Client: A phenylalanine on one strand of my target, a DUF3168 domain-containing protein from Alphaproteobacteria, meets all three heavy-chain CDRs of my antibody Fv.

The target is: MQIVTQILQLAGPRAEFLRHSERPWSSATFAGARHTVALTFQGNEAIEAGEQFIEALADHEFVIPGHLVADAALRGSDHVNGAPPRLSVEIEILLLDDI

The starting Fv is: VH: EVQLVESGGGLVQPGGSLRLSCAASGFTDDFYEDNWVRQAPGKGLEWVGEIRGYVMGGTTHYAESVKGRFTISRDDSKNSLYLQMNSLKTEDTAVYYCARKFFTVESDDEDGNWLDPWGQGTTVTVSS VL: DIVMTQTPLSLSVTPGQPASISCKSSQSFDNPVWKLVINWVLQKPGQSPQRLIYEASNRASGVPDRFSGSGSGTDFTLKISRVEAEDVGVYYCMQLLTPFTFGQGTKLEIK

Co-folded model of the target and the binder:
């Protein structure tokens, strides 16, 4: 919940939220989940916001109590020309449980 | 379970105004948005507009056929959605539904975009 | 706006026989993210629409397994393996990217 809210805040009001999913993840040392978030941006202004969101994602410091954001990365994007043009974005976040 | 109930429909003359209400009840998550959809007599479904939840920016969006004439608002303290319809035309005659678009954020088994639930509808007739 | 085009617009079926409804979009949904927005609903006579299929192919909770959805790109299909009397109504495909658009509807009747 908190990670999705912070992603939407970073993406801005021009983002259209499509889906969140999560999968359990673990290693020898850590446990947590991989979160996938799908967004779309419609029109030229929204697409610029989406590109800025992608650019900001890797360096953004997420603060989620009880968890560590170990990775936040673009999983894929697709530009579709049209009237209006659209940008689809899928990101993946590795969220580790508190240690 | 979320339930939606529309009200405020009626007969109005062309150029008139009418305000529809949609009362929501039941438990809801933060990740949803509310929509108005209409159906003219004997016709199919037509999207009228949306208001997105606060966590999604709280923005409104409208079909071109109603832009500038219709305004969607929400009162969170009353769990109510409103459609203010101004400058009504005969083409606006329809049953008006409110419908909620859910986004599941805690599970990947039943996630997706869908419109459910729908209200029972309220009838607006625009006639001289 | 993305145009959704349904065929046929009317369908008359003998009980127990299969039915198939096609929906074509004016814009491709080849990207897996965009397929998420393809839905099918049923409006039974005198009722509000009710959800059947989400994400093009997933049955909503409580929907009988005789209903199935499929498709990708611009072409989507709803199938009913054995039509029953309770399946009478109008079926709509829709896409839920703003602005939302619906197919014209397919009226299913029992012969």
């Amino acid at each position: 919940m908190q990670i999705v809210t912070q992603i939407l805040q970073l993406a801005g009001p021009r983002a259209e939220f499509l889906r969140h999913s999560e999968r359990p993840w673990s290693s020898a040392t850590f446990a947590g989940a991989r979160h996938t978030v799908a967004l779309t941006f419609q029109g030229n202004e929204a697409i610029e916001a989406g590109e800025q969101f992608i650019e900001a994602l890797a360096d953004h410091e997420f603060v989620i109590p009880g968890h560590l954001v170990a990775d936040a990365a673009l999983r894929g994007s697709d530009h579709v020309n049209g009237a209006p043009p659209r940008l689809s974005v899928e990101i993946e976040i590795l969220l580790l449980d508190d240690i | 379970e979320v339930q939606l109930v529309e009200s405020g429909g009626g007969l109005v003359q062309p150029g008139g105004s009418l305000r529809l209400s949609c009362a929501a009840s039941g438990f809801t998550d933060d990740f949803y948005e509310d929509n108005w959809v209409r159906q003219a007599p004997g016709k199919g479904l037509e999207w009228v507009g949306e208001i997105r939840g606060y966590v999604m920016g709280g923005t409104t969006h409208y079909a071109e056929s109603v832009k500038g004439r219709f305004t969607i608002s929400r009162d969170d303290s009353k769990n109510s959605l409103y459609l203010q319809m101004n400058s009504l035309k005969t083409e606006d005659t329809a049953v008006y539904y409110c419908a909620r678009k859910f986004f599941t954020v805690e599970s990947d088994d039943e996630d997706g975009n869908w419109l459910d639930p729908w209200g029972q509808g309220t009838t607006v007739t625009v006639s001289s | 706006d993305i145009v959704m085009t349904q065929t046929p617009l009317s369908l008359s079926v003998t009980p127990g026989q299969p039915a198939s409804i096609s929906c074509k979009s004016s814009q491709s949904f080849d990207n897996p993210v965009w397929k998420l927005v393809i839905n099918w609903v049923l409006q039974k006579p005198g009722q509000s629409p009710q959800r059947l299929i989400y994400e093009a192919s997933n049955r909503a909770s409580g929907v009988p397994d005789r209903f199935s959805g499929s498709g990708s790109g611009t072409d989507f299909t709803l199938k009913i393996s054995r039509v029953e009397a309770e399946d009478v109504g109008v079926y709509y495909c829709m896409q839920l990217l703003t602005p939302f658009t619906f197919g014209q509807g397919t009226k299913l009747e029992i012969k």

Consultant: That is target F17, numbering each chain sequentially rather than by an antibody scheme. Beside it, target E16 pairs with heavy R52 and target R19 with light E55, while the light chain also covers target D78, V80, R86 and S88. All structures and outcomes here are predictions, with no binding measurements behind them.

Client: What would you expect from heavy T104Y+D108Y?

Consultant: Expect roughly unchanged binding. Heavy 104 only grazes target H20 as either residue, and heavy 108 finds no steady partner, so the rings add little. The start remains the parent, the design each step builds on.

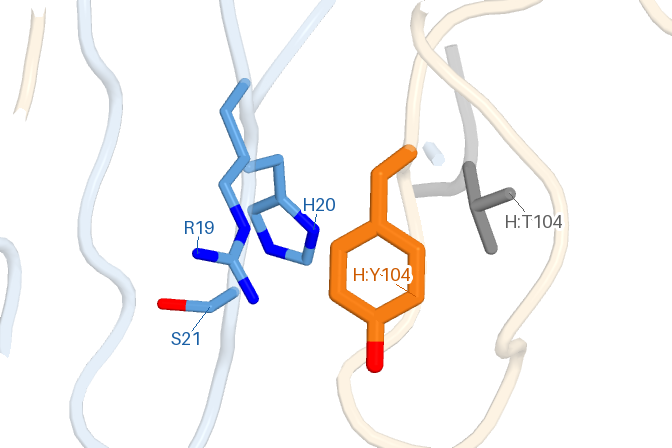
Heavy T104Y beside target R19, H20 and S21, with the old side chain gray, the new orange and target residues blue. Here and below, any dashes link polar atoms that lie close in one sampled model; a bond that most other predictions lack is treated as absent in the text.

Client: Would I regret ordering heavy D111Y?

Consultant: Not really; predicted binding holds. The aspartate skims target R19, whereas tyrosine rests against target H20, without evident benefit. The parent stays.

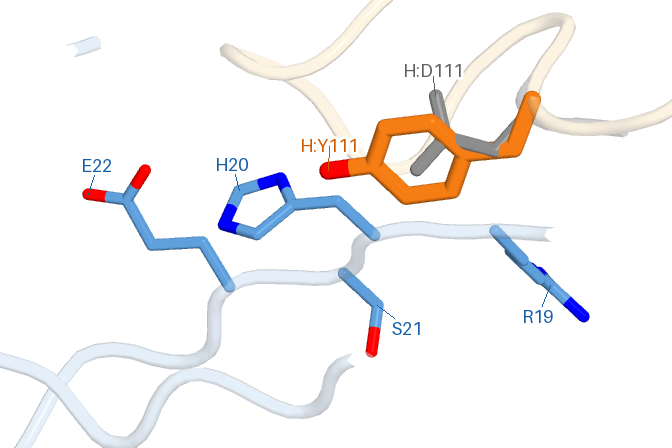
Heavy D111Y with target R19, H20, S21 and E22.

Client: Is light W34I likely to gain or lose affinity?

Consultant: Neither, by prediction. Tryptophan spans target V80, R86 and S88, while the smaller isoleucine reaches only S88. The large ring seems dispensable, but the change isn't kept.

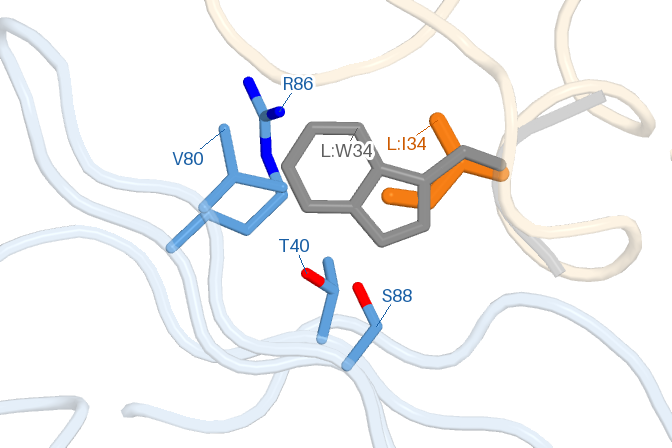
Light W34I with target V80, R86 and S88.

Client: What if the step is heavy R52A+F103L?

Consultant: Expect much weaker binding. Alanine cannot make the salt bridge to target E16, and leucine replaces the ring lying on target F17 and L18. Either loss could matter, and the variant has no reliable pose to inspect.

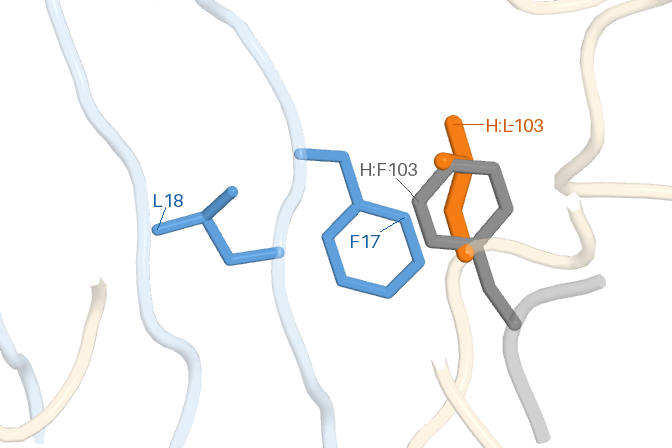
Heavy F103L, laid onto the parent's pose, with target F17 and L18.

Client: Would I regret heavy N113Q + light T98I?

Consultant: Probably; predicted binding worsens. Glutamine keeps the hydrogen bond to target L18's backbone and adds one to F17's. Isoleucine retains backbone bonds to target E16 and Q42 but lacks threonine's hydroxyl for E16, which also loses its bridge to heavy R52. Depriving that carboxylate of partners may be the cost.

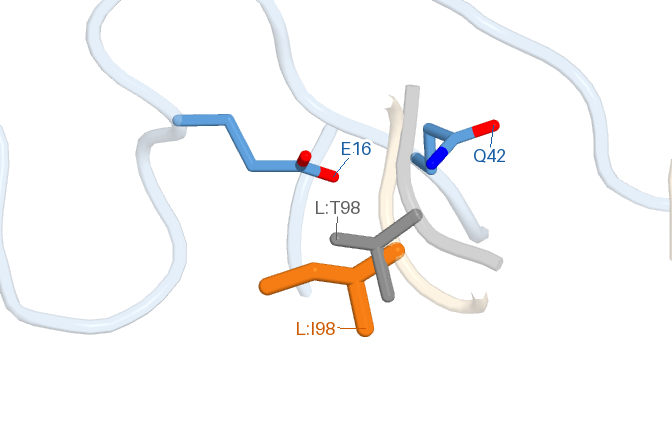
Light T98I with target E16 and Q42.

Client: Assess heavy E106T+D108E for affinity.

Consultant: It is expected to hold. Heavy 106 goes from brushing target H20 to brushing E22, and heavy 108 stays unengaged. Target H20 trades a hydrogen bond with heavy V105 for bonds with heavy F103 and T104. The start is still the parent.

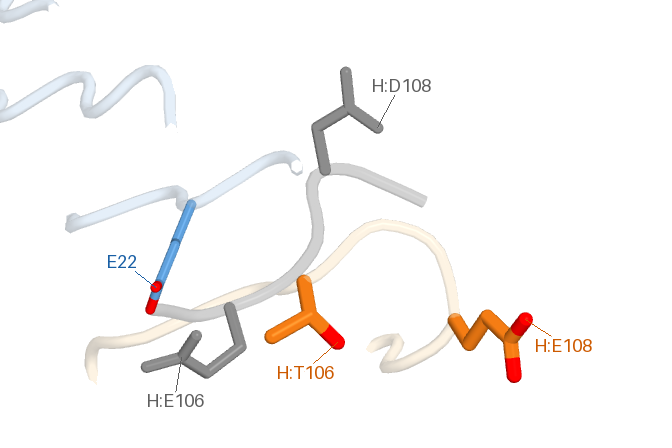
Heavy E106T+D108E near target E22, with the parent laid onto the new pose.

Client: What would heavy M56P + light W34F do?

Consultant: Expect stronger binding; this becomes the parent. Phenylalanine keeps tryptophan's contacts with target V80, R86 and S88. Proline gives up methionine's contact with target F17, the pose shifts, and heavy Y54 now lies against F17 and hydrogen-bonds to its backbone, while heavy V105 releases target F17 and H20. The tyrosine's new role may explain the gain, but neither change can be credited alone.

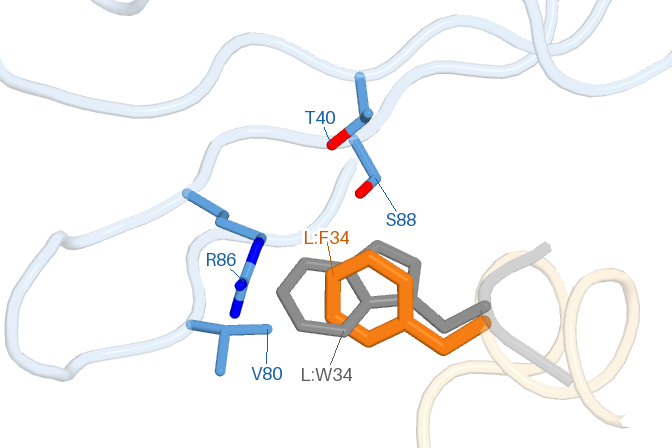
Light W34F with target V80, R86 and S88.

Client: Is heavy F103Y+T104N an order I'd regret?

Consultant: Probably; modelled binding weakens. Tyrosine still covers target F17 and L18 and bonds to F17's backbone, but heavy 103's backbone pairing with target H20 goes. Asparagine also loses threonine's hydrogen bond and packing there. A looser hold on the histidine is a plausible cause.

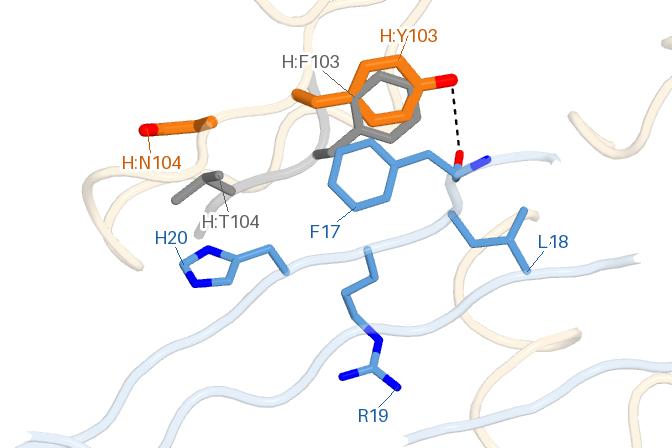
Heavy F103Y+T104N with target F17, L18, R19 and H20.

Client: Does heavy Y54F+F103Y gain or lose affinity?

Consultant: It is predicted to lose a great deal. Both rings keep their packing, but heavy 54 has no hydroxyl for target F17's backbone, and heavy 103 and 104 lose their bonds to target H20. This step cannot apportion the blame.

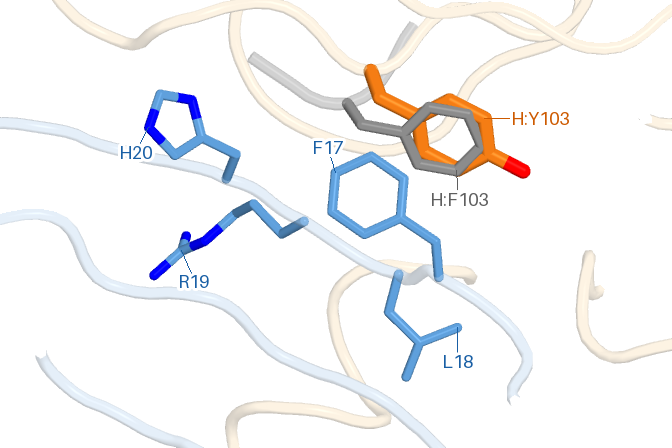
Heavy F103Y with target F17, L18, R19 and H20.

Client: What should I expect of light V33P?

Consultant: Expect similar binding, so the parent stands. Proline keeps valine's contact with target S88 and drops E90. A new bond from light Q27 to target A83's backbone may compensate.

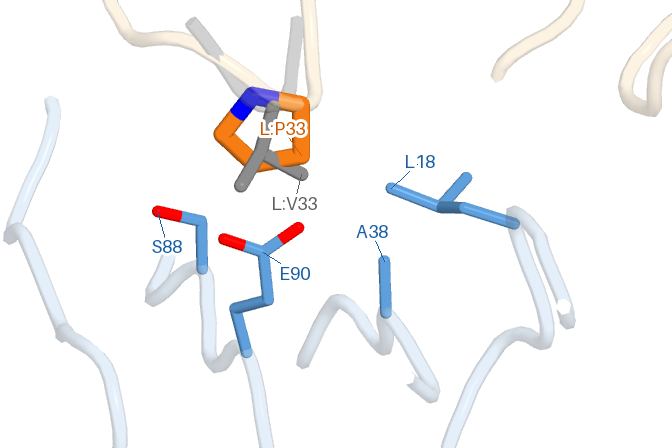
Light V33P with target L18, A38, S88 and E90.

Client: Would I regret heavy D111L?

Consultant: Not really; computed binding is level. In this parent, aspartate touches target R19 and hydrogen-bonds to S21, while leucine merely grazes R19. Those contacts appear to contribute little.

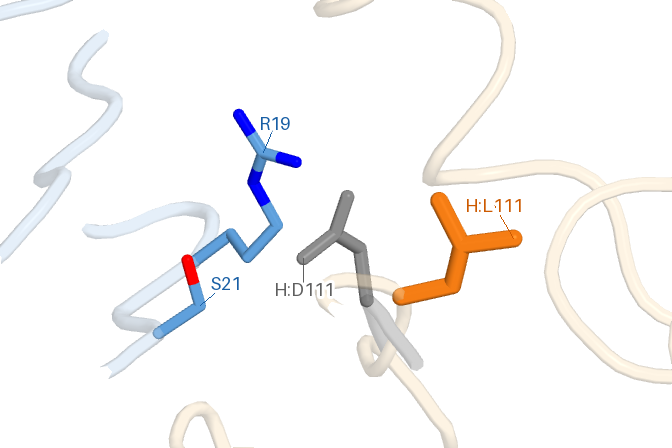
Heavy D111L with target R19 and S21.

Client: Which way does heavy Y54L move affinity?

Consultant: Sharply down, by prediction. Leucine still touches target L8 and F17 but cannot bond to F17's backbone. Heavy F31 also loses target T5 and L8, and heavy T104 its bond to target H20. The Y54F-containing variant shares these losses, suggesting that the hydroxyl helps seat the heavy chain.

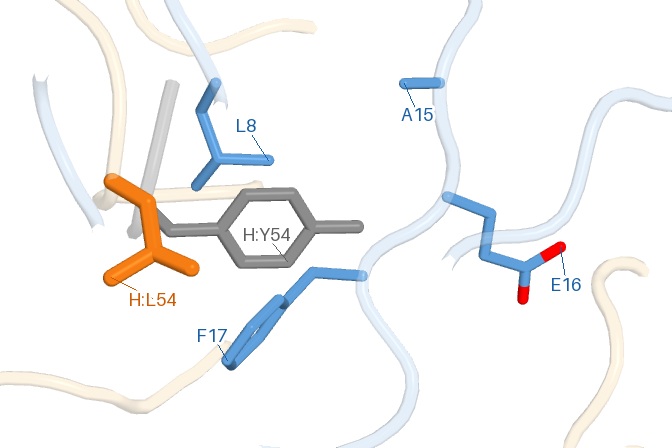
Heavy Y54L with target L8, A15, E16 and F17.

Client: What happens with heavy S107V?

Consultant: Expect little difference in binding. Serine has no lasting contact and valine only skims target E22, probably burying too little surface to matter.

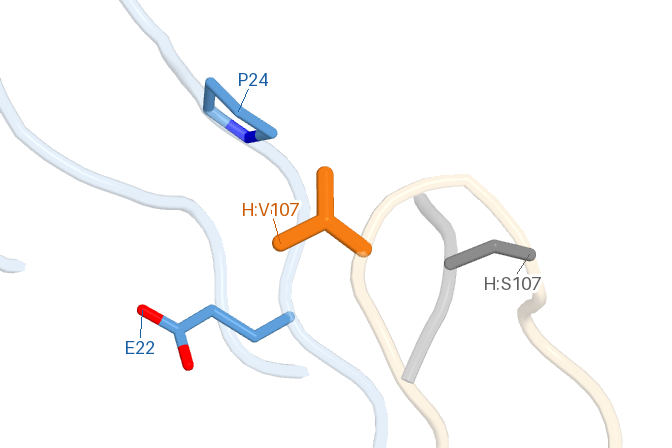
Heavy S107V with target E22 and P24.

Client: Would I be sorry to order heavy R52L+N113Y?

Consultant: Probably; predicted binding is far worse, and no dependable pose emerges. Leucine cannot replace arginine's charge opposite target E16, and tyrosine adds bulk where this parent's asparagine has no steady contact. Both steps removing heavy R52 fare badly, which implicates the salt bridge without isolating it.

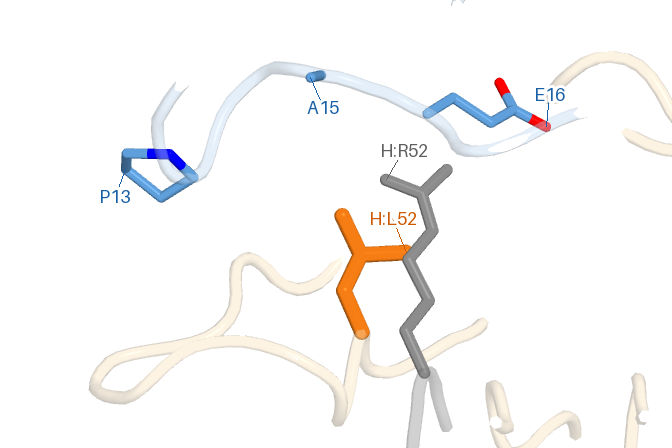
Heavy R52L with target P13, A15 and E16.

Client: Assess light P32N: gain or loss?

Consultant: A predicted gain in affinity, making this the parent. Neither residue steadily touches the target. Elsewhere, light I2 gains target R86 and heavy F31 loses target T5. Removing proline may relax the loop, but the contacts don't really explain the result.

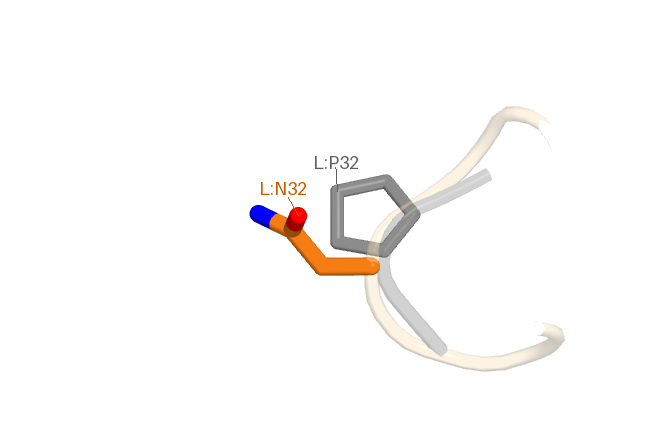
Light P32N, with no target residue near enough to draw.

Client: What would you expect from light N31S?

Consultant: Expect about the same binding. Serine touches and hydrogen-bonds to target D78 as asparagine does, so either small donor seems adequate. The parent keeps asparagine.

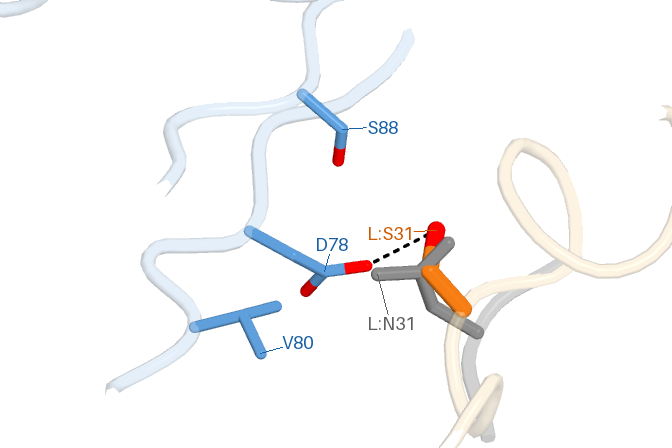
Light N31S with target D78, V80 and S88.

Client: Would I regret heavy D109G?

Consultant: Not really; modelled binding holds. Neither residue engages the target, and new contacts from heavy F31 to target T5 and heavy V55 to target P13 bring no clear advantage. It isn't kept.

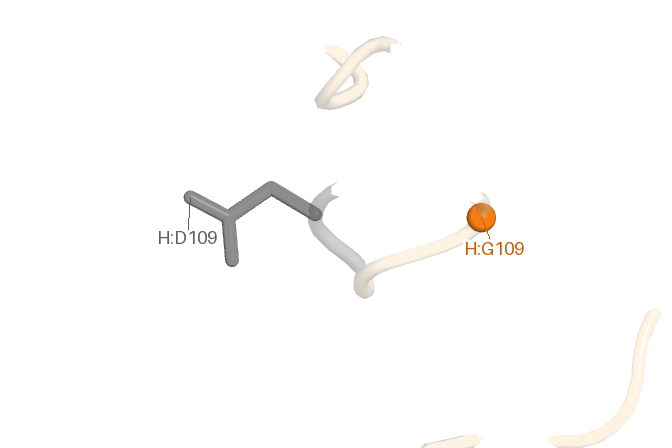
Heavy D109G, with the parent laid onto the new pose and no target residue near enough to draw.

Client: Does heavy D111Y + light V37F gain or lose?

Consultant: Expect a large loss of affinity. Heavy 111 has no steady contact either way. Phenylalanine presses on target L18, which valine only brushes, while target R19 loses packing with heavy V105 and light E55. Since D111Y alone is tolerated in the starting design, I suspect crowding by the light-chain ring.

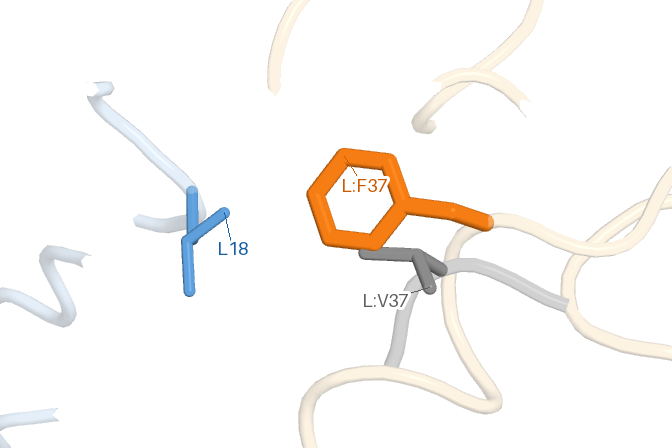
Light V37F with target L18.

Client: Which design comes out best?

Consultant: The one carrying heavy M56P + light P32N + light W34F. It is predicted to bind better than the start, with moderate confidence in its interface.

Its sequence is: VH: EVQLVESGGGLVQPGGSLRLSCAASGFTDDFYEDNWVRQAPGKGLEWVGEIRGYVPGGTTHYAESVKGRFTISRDDSKNSLYLQMNSLKTEDTAVYYCARKFFTVESDDEDGNWLDPWGQGTTVTVSS VL: DIVMTQTPLSLSVTPGQPASISCKSSQSFDNNVFKLVINWVLQKPGQSPQRLIYEASNRASGVPDRFSGSGSGTDFTLKISRVEAEDVGVYYCMQLLTPFTFGQGTKLEIK

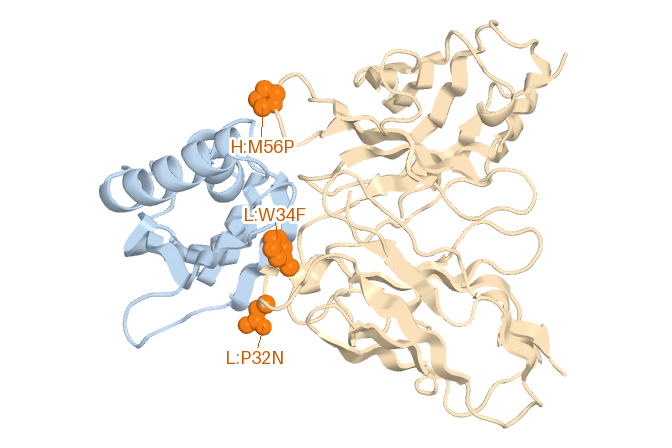
The whole complex, target pale blue and binder pale orange, with side chains differing from the start as orange spheres.

Client: So what does this target want?

Consultant: The predictions favor packing combined with hydrogen bonds along target E16 to H20. That means tyrosine at heavy 54 for F17's backbone, phenylalanines at heavy 31 and 103 over the patch of target V4, L8, F17 and L18, and bonds from heavy 103 to 105 to H20. They also favor polar partners for the charges: heavy R52 and light T98 for target E16, light E55 for target R19, and a small donor at light 31 for target D78.

Phenylalanine suffices at light 34, and asparagine is preferred to proline at light 32. Changes at heavy 106 to 109 and 111 offer little. Avoid stripping the hydroxyl from heavy 54 and, on the less certain evidence of paired changes, removing target E16's partners, replacing heavy F103 or enlarging light 37.